Designing a minibinder for a Phenylobacterium DUF2939 protein

The target is a DUF2939 domain-containing protein from Phenylobacterium, or possibly one domain of it. Its site combines an exposed strand carrying acidic side chains with a largely nonpolar patch formed by nearby helices and loops.

Target sequence: MPLGGGAAMVRPMVRQFRAAALLALLLLAQACGRKGDAEPQAAAQGLLAAVASGDAKGFEDHTDREAVRADLRRQIAGLAQQSGLEVDGGPSDAALDRMIGPDLLHLVAAGTEAPLAAPPSPAQVALMSKRIDRDHVCVHDLTPAQACILTFARQPNGWRLVAMPAADRKIEVPAEPPKKG

Starting binder, 75 residues: MILEIKIKKNDKEYLKKLEKLAERMREAVKAVLKIPRIEFDFTIYADEDEDTILVVFEDEDGNEDYIIFRELEEQ

Folding the sequences together gives this model.
């Protein structure tokens, strides 16, 4: 009759616990996907606020300087390659560091040359950012191509800037969208 | 932007090659170090024996840096 009858009673509860654990893990995975848009947009807003105010510390706090140096080296190598050259050494990290900061970026009102000293609102940031993949979001231009200007990457300590232009760049901020309609 | 070329050897063919490289190098350097607020003075050293070009930069504050280029082989 009951061969190891206690084991039979435990099996259904173990299956329910395992099914609940798998469901909880699945729900956590979906929740992580939903959170991805708010966190990188907040990081972008923080960096753009530092640009608007000239806040070098705030800019640095949102930046992975080592990653931006690597990105600048890739940009330099690409431009050299277009001229039939390969980079075999340099420039130093110190030279690259002079290219990384808020003073090279200039917020302007879209379609104008009017400088903006105020941080973009969350709604404006949402209009000027796009998800590239699970781990990358960019602030893009306002052309139909939406070419990336600034790229943020997911990192253990938050989303941080990992790519930026090598030279002075205007960043057009779209008009504040109307509230609901 | 200032372009300066120093030549190790006096060879007419080498000088002609350097003139072509200087024109390509000028645009590449401008494109690579396009910082509107900072002008770099630079000097180009070419070594025909190593296929390398050393570019030394100096900004207005006297900070020096360099980039070493190698010609990509063409076919």

The starting binder pairs its fourth strand with the target's strand and rests its first helix against the patch. Every structure and outcome here comes from computational prediction, with no measurement of binding.

Each variant is compared with the baseline, the best design so far. The binder residues discussed are numbered 72 or lower, and the target's 75 or higher.

1. Q: What happens with phenylalanine in place of Arg70, aspartate in place of Glu71 and phenylalanine in place of Leu72, around the end of the fourth strand?

A: Predicted binding is sharply reduced, and the variant has no reliable placement. In the baseline, Arg70 forms salt bridges with the target's Glu86 and Asp88, Leu72 lies against Gly84 through Glu86, and Glu71 makes little contact. Losing the positive charge is a plausible cause, though the mutations are not tested separately.

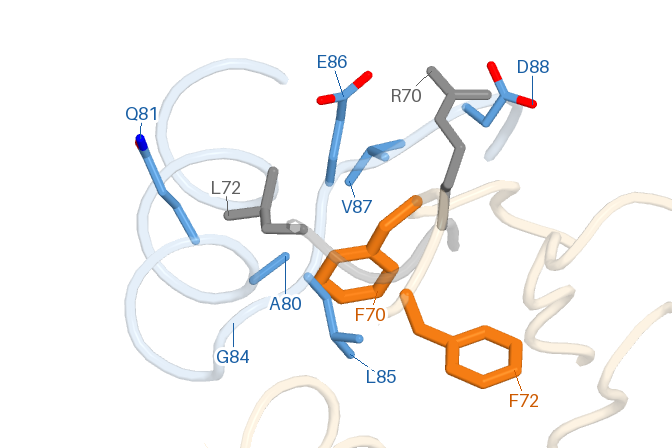
Phenylalanines in place of Arg70 and Leu72, overlaid on the earlier pose near target Gly84 through Asp88, with old side chains gray, new ones orange and target residues blue. Each close-up shows one of several predicted models, with close polar atoms joined by dashes; a bond that most other predictions lack is treated as absent in the text.

2. Q: What about valine in place of Asp65 and methionine in place of Ile67, both on the fourth strand?

A: The modelled interaction gets much weaker, leaving the binder's position uncertain. The baseline's Asp65 hydrogen-bonds to the target's Ser92, and Ile67 rests on Pro91. Valine's side chain cannot hydrogen-bond, and flexible methionine may support the strand less well than branched isoleucine.

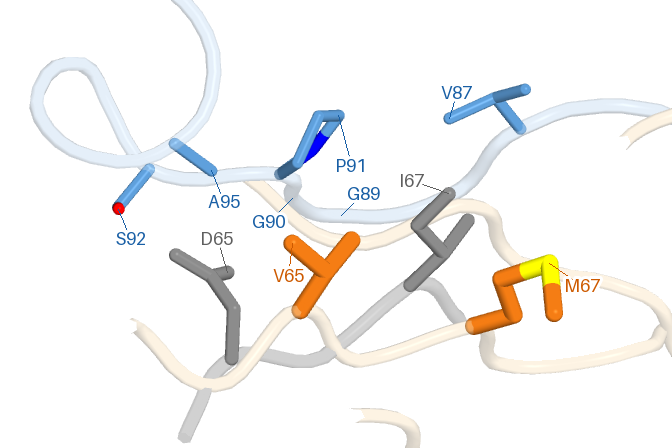
Valine in place of Asp65 and methionine in place of Ile67, overlaid on the earlier pose near target Pro91 and Ser92.

3. Q: How does the binder fare with glycine in place of Val32, serine in place of Asp59 and alanine in place of Arg70?

A: Predicted binding falls steeply, and no dependable complex emerges. The mutations remove a helix side chain touching the target's Ile76, a third-strand charge paired with Arg98, and the charge paired with Glu86 and Asp88. Any of these losses could matter.

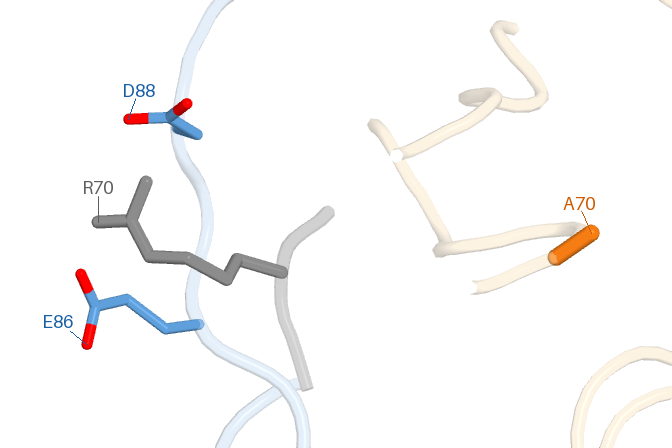
Alanine in place of Arg70, overlaid on the earlier pose beside target Glu86 and Asp88.

4. Q: What follows from arginine in place of Val32 and valine in place of Pro36, in the first helix?

A: The modelled interaction is far weaker, with no trustworthy docking. In the baseline, Val32 touches the target's Ile76, while Pro36 has no lasting contact. A long, charged arginine probably suits this nonpolar patch poorly, although the new valine may contribute.

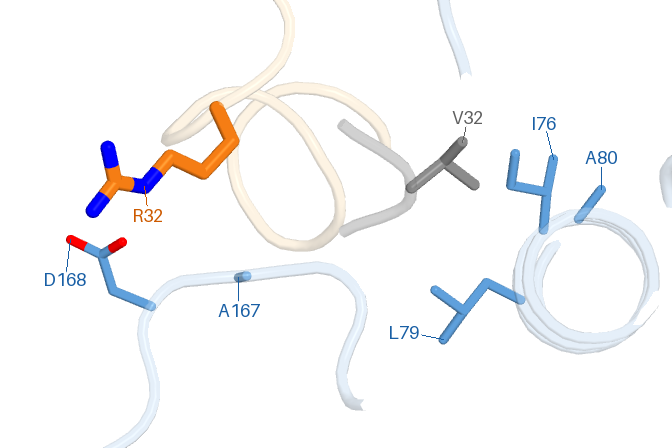
Arginine in place of Val32, overlaid on the earlier pose near target Ile76, Leu79 and Ala80.

5. Q: What is the effect of glutamate in place of Asp59 and glycine in place of Asp65, on the third and fourth strands?

A: Predicted binding is greatly reduced, and the binder cannot be placed with confidence. Glutamate keeps the charge that pairs with the target's Arg98 but extends its reach. Glycine removes the side chain that meets Ser92 and may also loosen the strand.

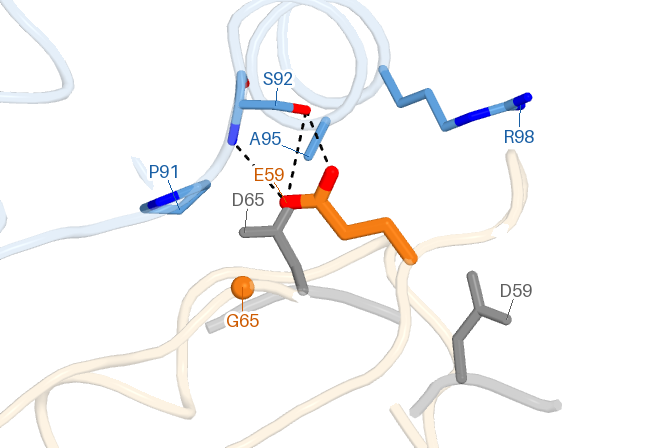
Glycine in place of Asp65 and glutamate in place of Asp59, with target Ser92, Ala95 and Arg98.

6. Q: What happens with tyrosine in place of Met25 and methionine in place of Pro36, both in the first helix?

A: The modelled interaction gets much stronger, and this variant becomes the baseline. Where Met25 touches only the target's Leu85, Tyr25 also covers Ser83 and Gly84. Met36 reaches Ile76 and Pro91, apparently filling nonpolar space that proline leaves unused. The binder also shifts: Ile35 gains the target's Ala166, Arg37 gains Leu104, and Asp65 trades its bond to the Ser92 backbone for a salt bridge with Arg98. Neither mutation can take sole credit.

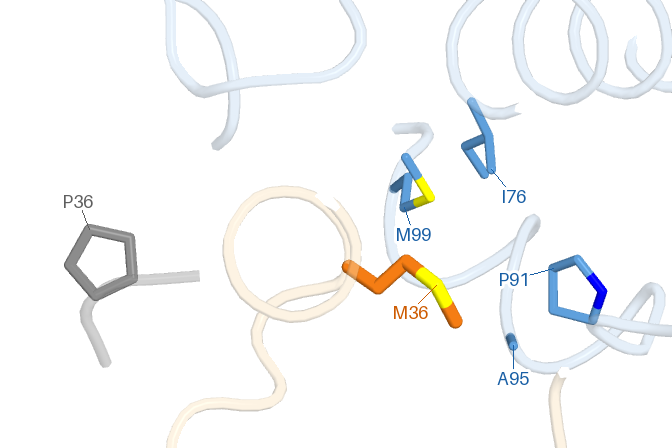
Methionine in place of Pro36 near target Ile76, Pro91 and Met99, with the old binder overlaid on the new pose.

7. Q: What about phenylalanine in place of Ala31 in the helix and glutamine in place of Tyr66 on the fourth strand?

A: Predicted binding is reduced. Ala31 touches the target's Leu79, and Phe31 adds Gln75, Ile76 and Ala166. However, Val32 loses Leu79 and Met36 loses Ile76 and Pro91, suggesting that the ring displaces its neighbours. Gln66 also only grazes Gly89, where tyrosine sits closely.

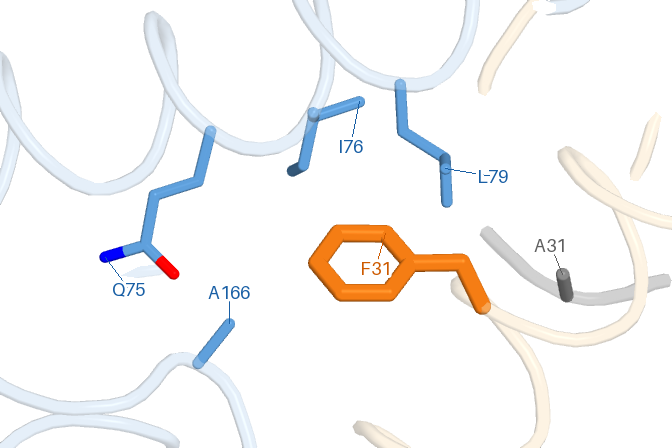
Phenylalanine in place of Ala31, with target Gln75, Ile76, Leu79 and Ala166.

8. Q: What comes of isoleucine in place of Val32, leucine in place of Ile35 and serine in place of Tyr66?

A: Predicted binding is essentially unchanged, so the baseline stays. Ile32 keeps the target's Leu79 and adds Ala80, while Leu35 keeps Ala166 and Ala167 but loses Met99. Ser66 gives up the packing against Gly89. Small gains and losses may cancel.

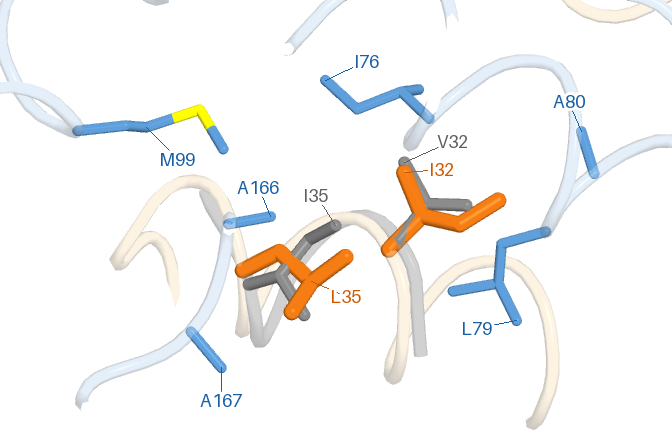
Leucine in place of Ile35 and isoleucine in place of Val32, with target Leu79, Ala80, Met99 and Ala166.

9. Q: How does isoleucine in place of Val32 fare alongside lysine in place of Arg37, in the loop after the helix?

A: Predicted binding is improved, and both mutations enter the baseline. The larger Ile32 again reaches the target's Ala80, and the binder's Phe57 gains Ala95. Lys37 keeps the salt bridge to Asp168 but drops arginine's contacts with Asp103 and Leu104. Fuller nonpolar packing is a plausible explanation, though neither mutation is isolated.

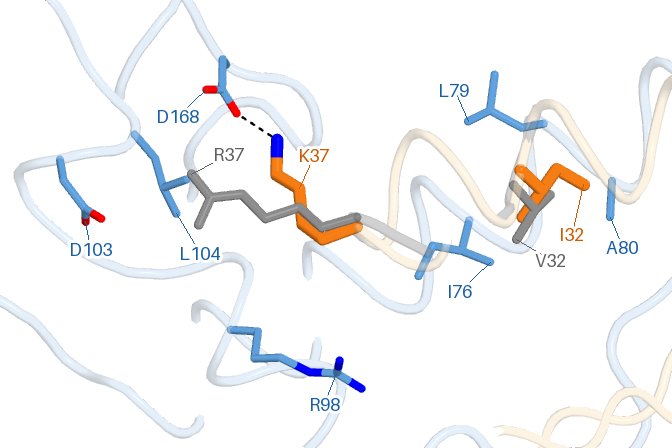
Lysine in place of Arg37 and isoleucine in place of Val32, with target Leu79, Ala80, Asp103 and Asp168.

10. Q: What happens with methionine in place of Ile67 and lysine in place of Ile68, midway along the fourth strand?

A: The modelled interaction gets weaker. Met67 still touches the target's Val87 and Pro91, and Lys68 keeps the backbone hydrogen bonds to Asp88 and Gly89. Nearby, Arg70 loses its packing and salt bridge with Glu86. Isoleucine favors strand geometry, so the original pair may hold this segment in better alignment.

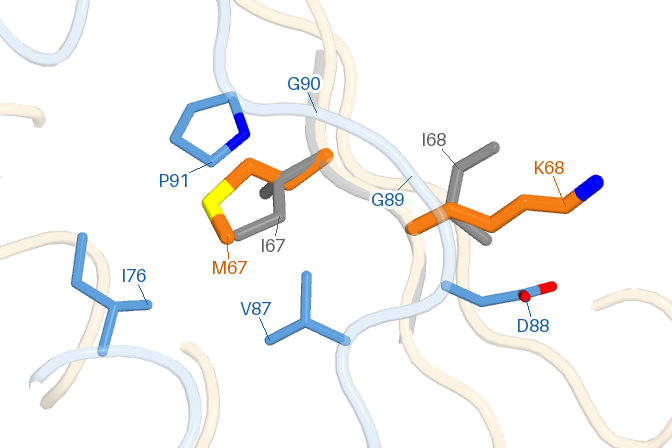
Lysine in place of Ile68 and methionine in place of Ile67, along target Val87 through Pro91.

11. Q: What about lysine in place of Glu60 in a loop and tryptophan in place of Phe69 on the fourth strand?

A: Predicted binding drops sharply, with no reliable arrangement of the chains. The baseline's Phe69 sits among the target's Ala80, Leu85 and Val87, where tryptophan may be too bulky. Glu60 lies against Arg98, which could repel a lysine.

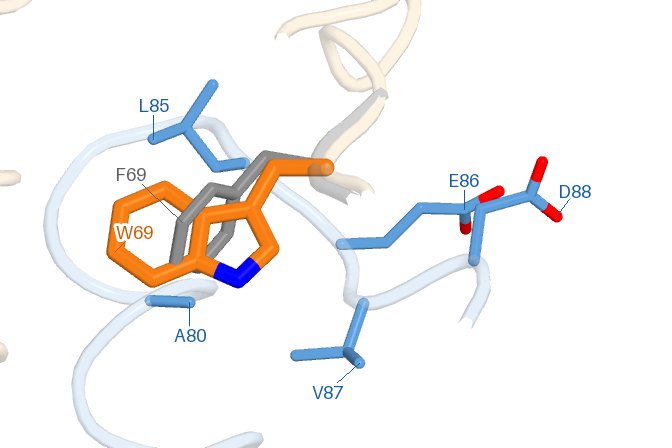
Tryptophan in place of Phe69, with target Ala80, Leu85 and Val87.

12. Q: What is the effect of valine in place of Ile32 and glutamate in place of Arg70?

A: The modelled interaction becomes much weaker. Val32 retains the contacts with the target's Leu79 and Ala80. Glu70 keeps its backbone hydrogen bond but puts a negative charge beside Glu86 and Asp88, where arginine forms salt bridges. Repulsion is the likelier cause.

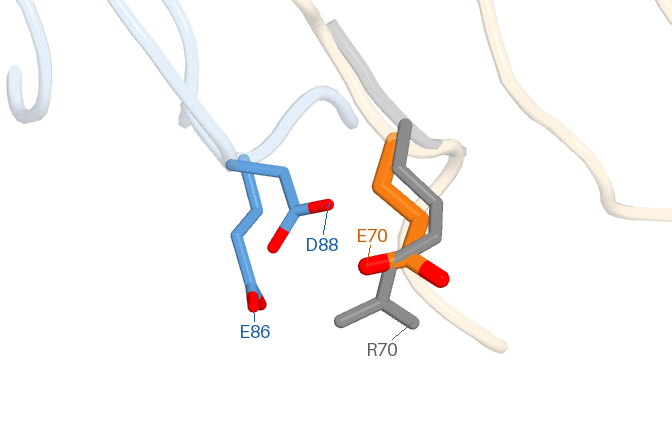
Glutamate in place of Arg70, beside target Glu86 and Asp88.

13. Q: What follows from phenylalanine in place of Tyr25 and glycines in place of Met36 and Glu71?

A: Predicted binding is greatly reduced. Phe25 still touches the target's Leu85, and position 71 remains marginal. Gly36 loses methionine's contacts with Ile76, Pro91 and Met99, while Ile32 comes away from Leu79 and Ala80. Uncovering this nonpolar patch probably accounts for much of the decline.

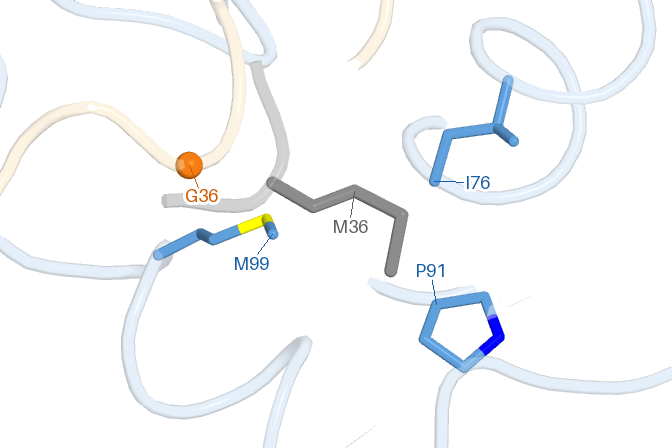
Glycine in place of Met36, with target Ile76, Pro91 and Met99.

14. Q: What happens with phenylalanine in place of Leu21, serine in place of Glu27 and arginine in place of Lys37?

A: The modelled interaction gets stronger, and all three mutations join the baseline. Arg37 keeps the salt bridge to the target's Asp168 and adds contact with Leu104 and a backbone hydrogen bond to Arg98, although Arg70 loses its salt bridge to Glu86. Helix positions 21 and 27 have no lasting target contact before or after, so any effect of theirs is presumably indirect. Arginine's contacts may help, but they do not establish that it is better than lysine.

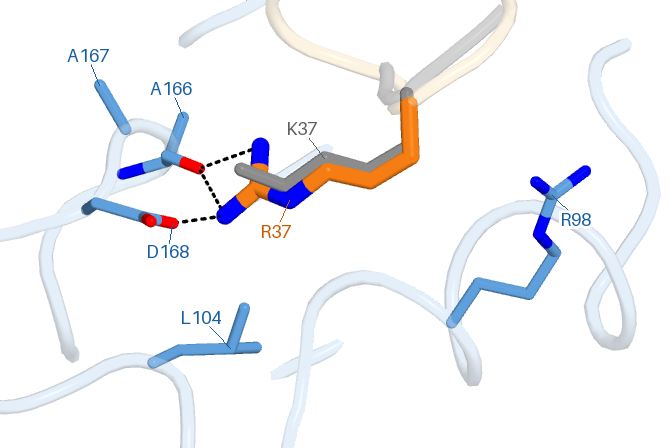
Arginine in place of Lys37, with target Arg98, Leu104 and Asp168.

15. Q: How does the binder fare with methionine in place of Tyr25 and phenylalanine in place of Met36?

A: Predicted binding falls a long way. Met25 keeps the target's Leu85, while Phe36 keeps Ile76 and Met99 but misses Pro91. Arg37 loses its hydrogen bond to Arg98, and Phe57 and Tyr66 lose Ala95 and Gly89, respectively. A rigid ring may fit less well than pliable methionine, though removing tyrosine could also matter.

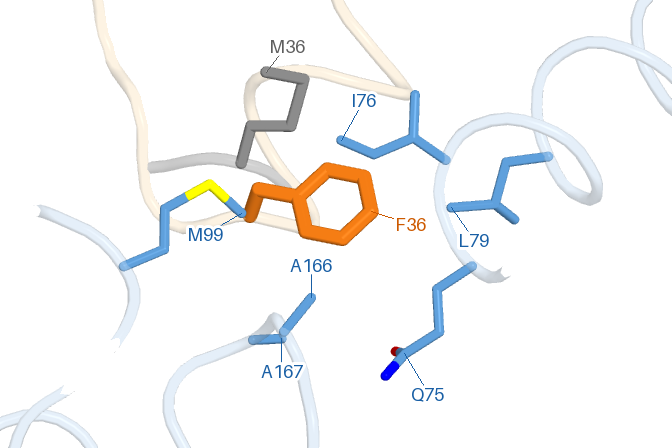
Phenylalanine in place of Met36 near target Ile76 and Met99, with the old binder overlaid on the new pose.

16. Q: What about histidine in place of Asp65 and tyrosine in place of Arg70?

A: The modelled interaction is far weaker. His65 preserves the hydrogen bond to the target's Ser92 and adds contact with Ala94. Tyr70 keeps the backbone bond to Glu86 but loses the packing there and the salt bridge to Asp88. This again suggests a preference for positive charge at position 70, without ruling out a cost from histidine.

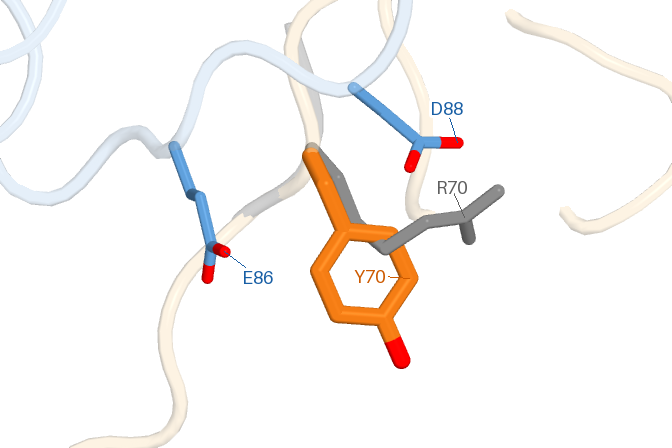
Tyrosine in place of Arg70, beside target Glu86 and Asp88.

17. Q: What comes of asparagine in place of Ile35 and tryptophan in place of Phe69?

A: Predicted binding is sharply reduced, and the binder's placement is unresolved. Asparagine puts a polar group where Ile35 touches the target's Ala166. Tryptophan may again crowd the space that Phe69 occupies between Ala80, Leu85 and Val87, though it is never tested alone.

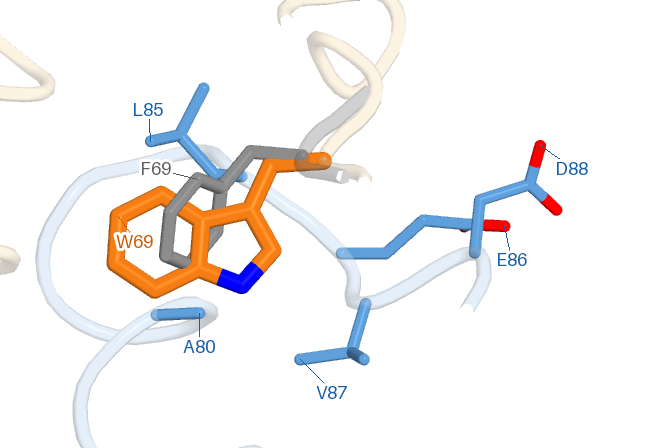
Tryptophan in place of Phe69, near target Ala80 and Leu85 through Asp88.

The best design overall is variant 14, with a confidently modelled interface and much stronger predicted binding than the start. It carries Phe21, Tyr25, Ser27, Ile32 and Met36, with position 37 back to its original arginine.

Final sequence: MILEIKIKKNDKEYLKKLEKFAERYRSAVKAILKIMRIEFDFTIYADEDEDTILVVFEDEDGNEDYIIFRELEEQ

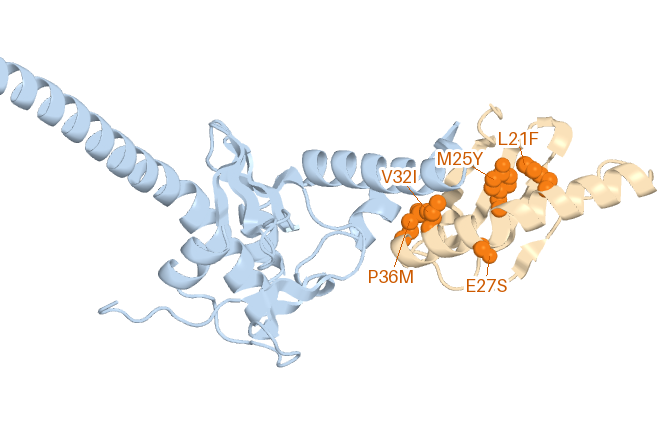
The whole final complex, with the target pale blue, the binder pale orange and side chains that differ from the start as orange spheres.

The predictions favor a binder that pairs with the target's strand through the backbones of positions 68, 70 and 72. Along that edge they favor isoleucines at 67 and 68, phenylalanine at 69 against Ala80, Leu85 and Val87, and arginine at 70 facing Glu86 and Asp88.

On the helix, they favor nonpolar side chains of moderate size: isoleucines at 32 and 35, and flexible methionine at 36 reaching the target's Ile76, Pro91 and Met99. Tyrosine at 25 covers Leu85. Around the rim, the favored design has a positive residue at 37 for Asp168, aspartate at 65 for Ser92, and an acidic residue at 60 for Arg98.

Because the mutations come in groups, the cautions are inferences. The predictions argue against a neutral or negative residue at 70, tryptophan at 69, a bulky ring at 31 or 36, charged or polar residues at 32 or 35, and glycine at 32, 36 or 65.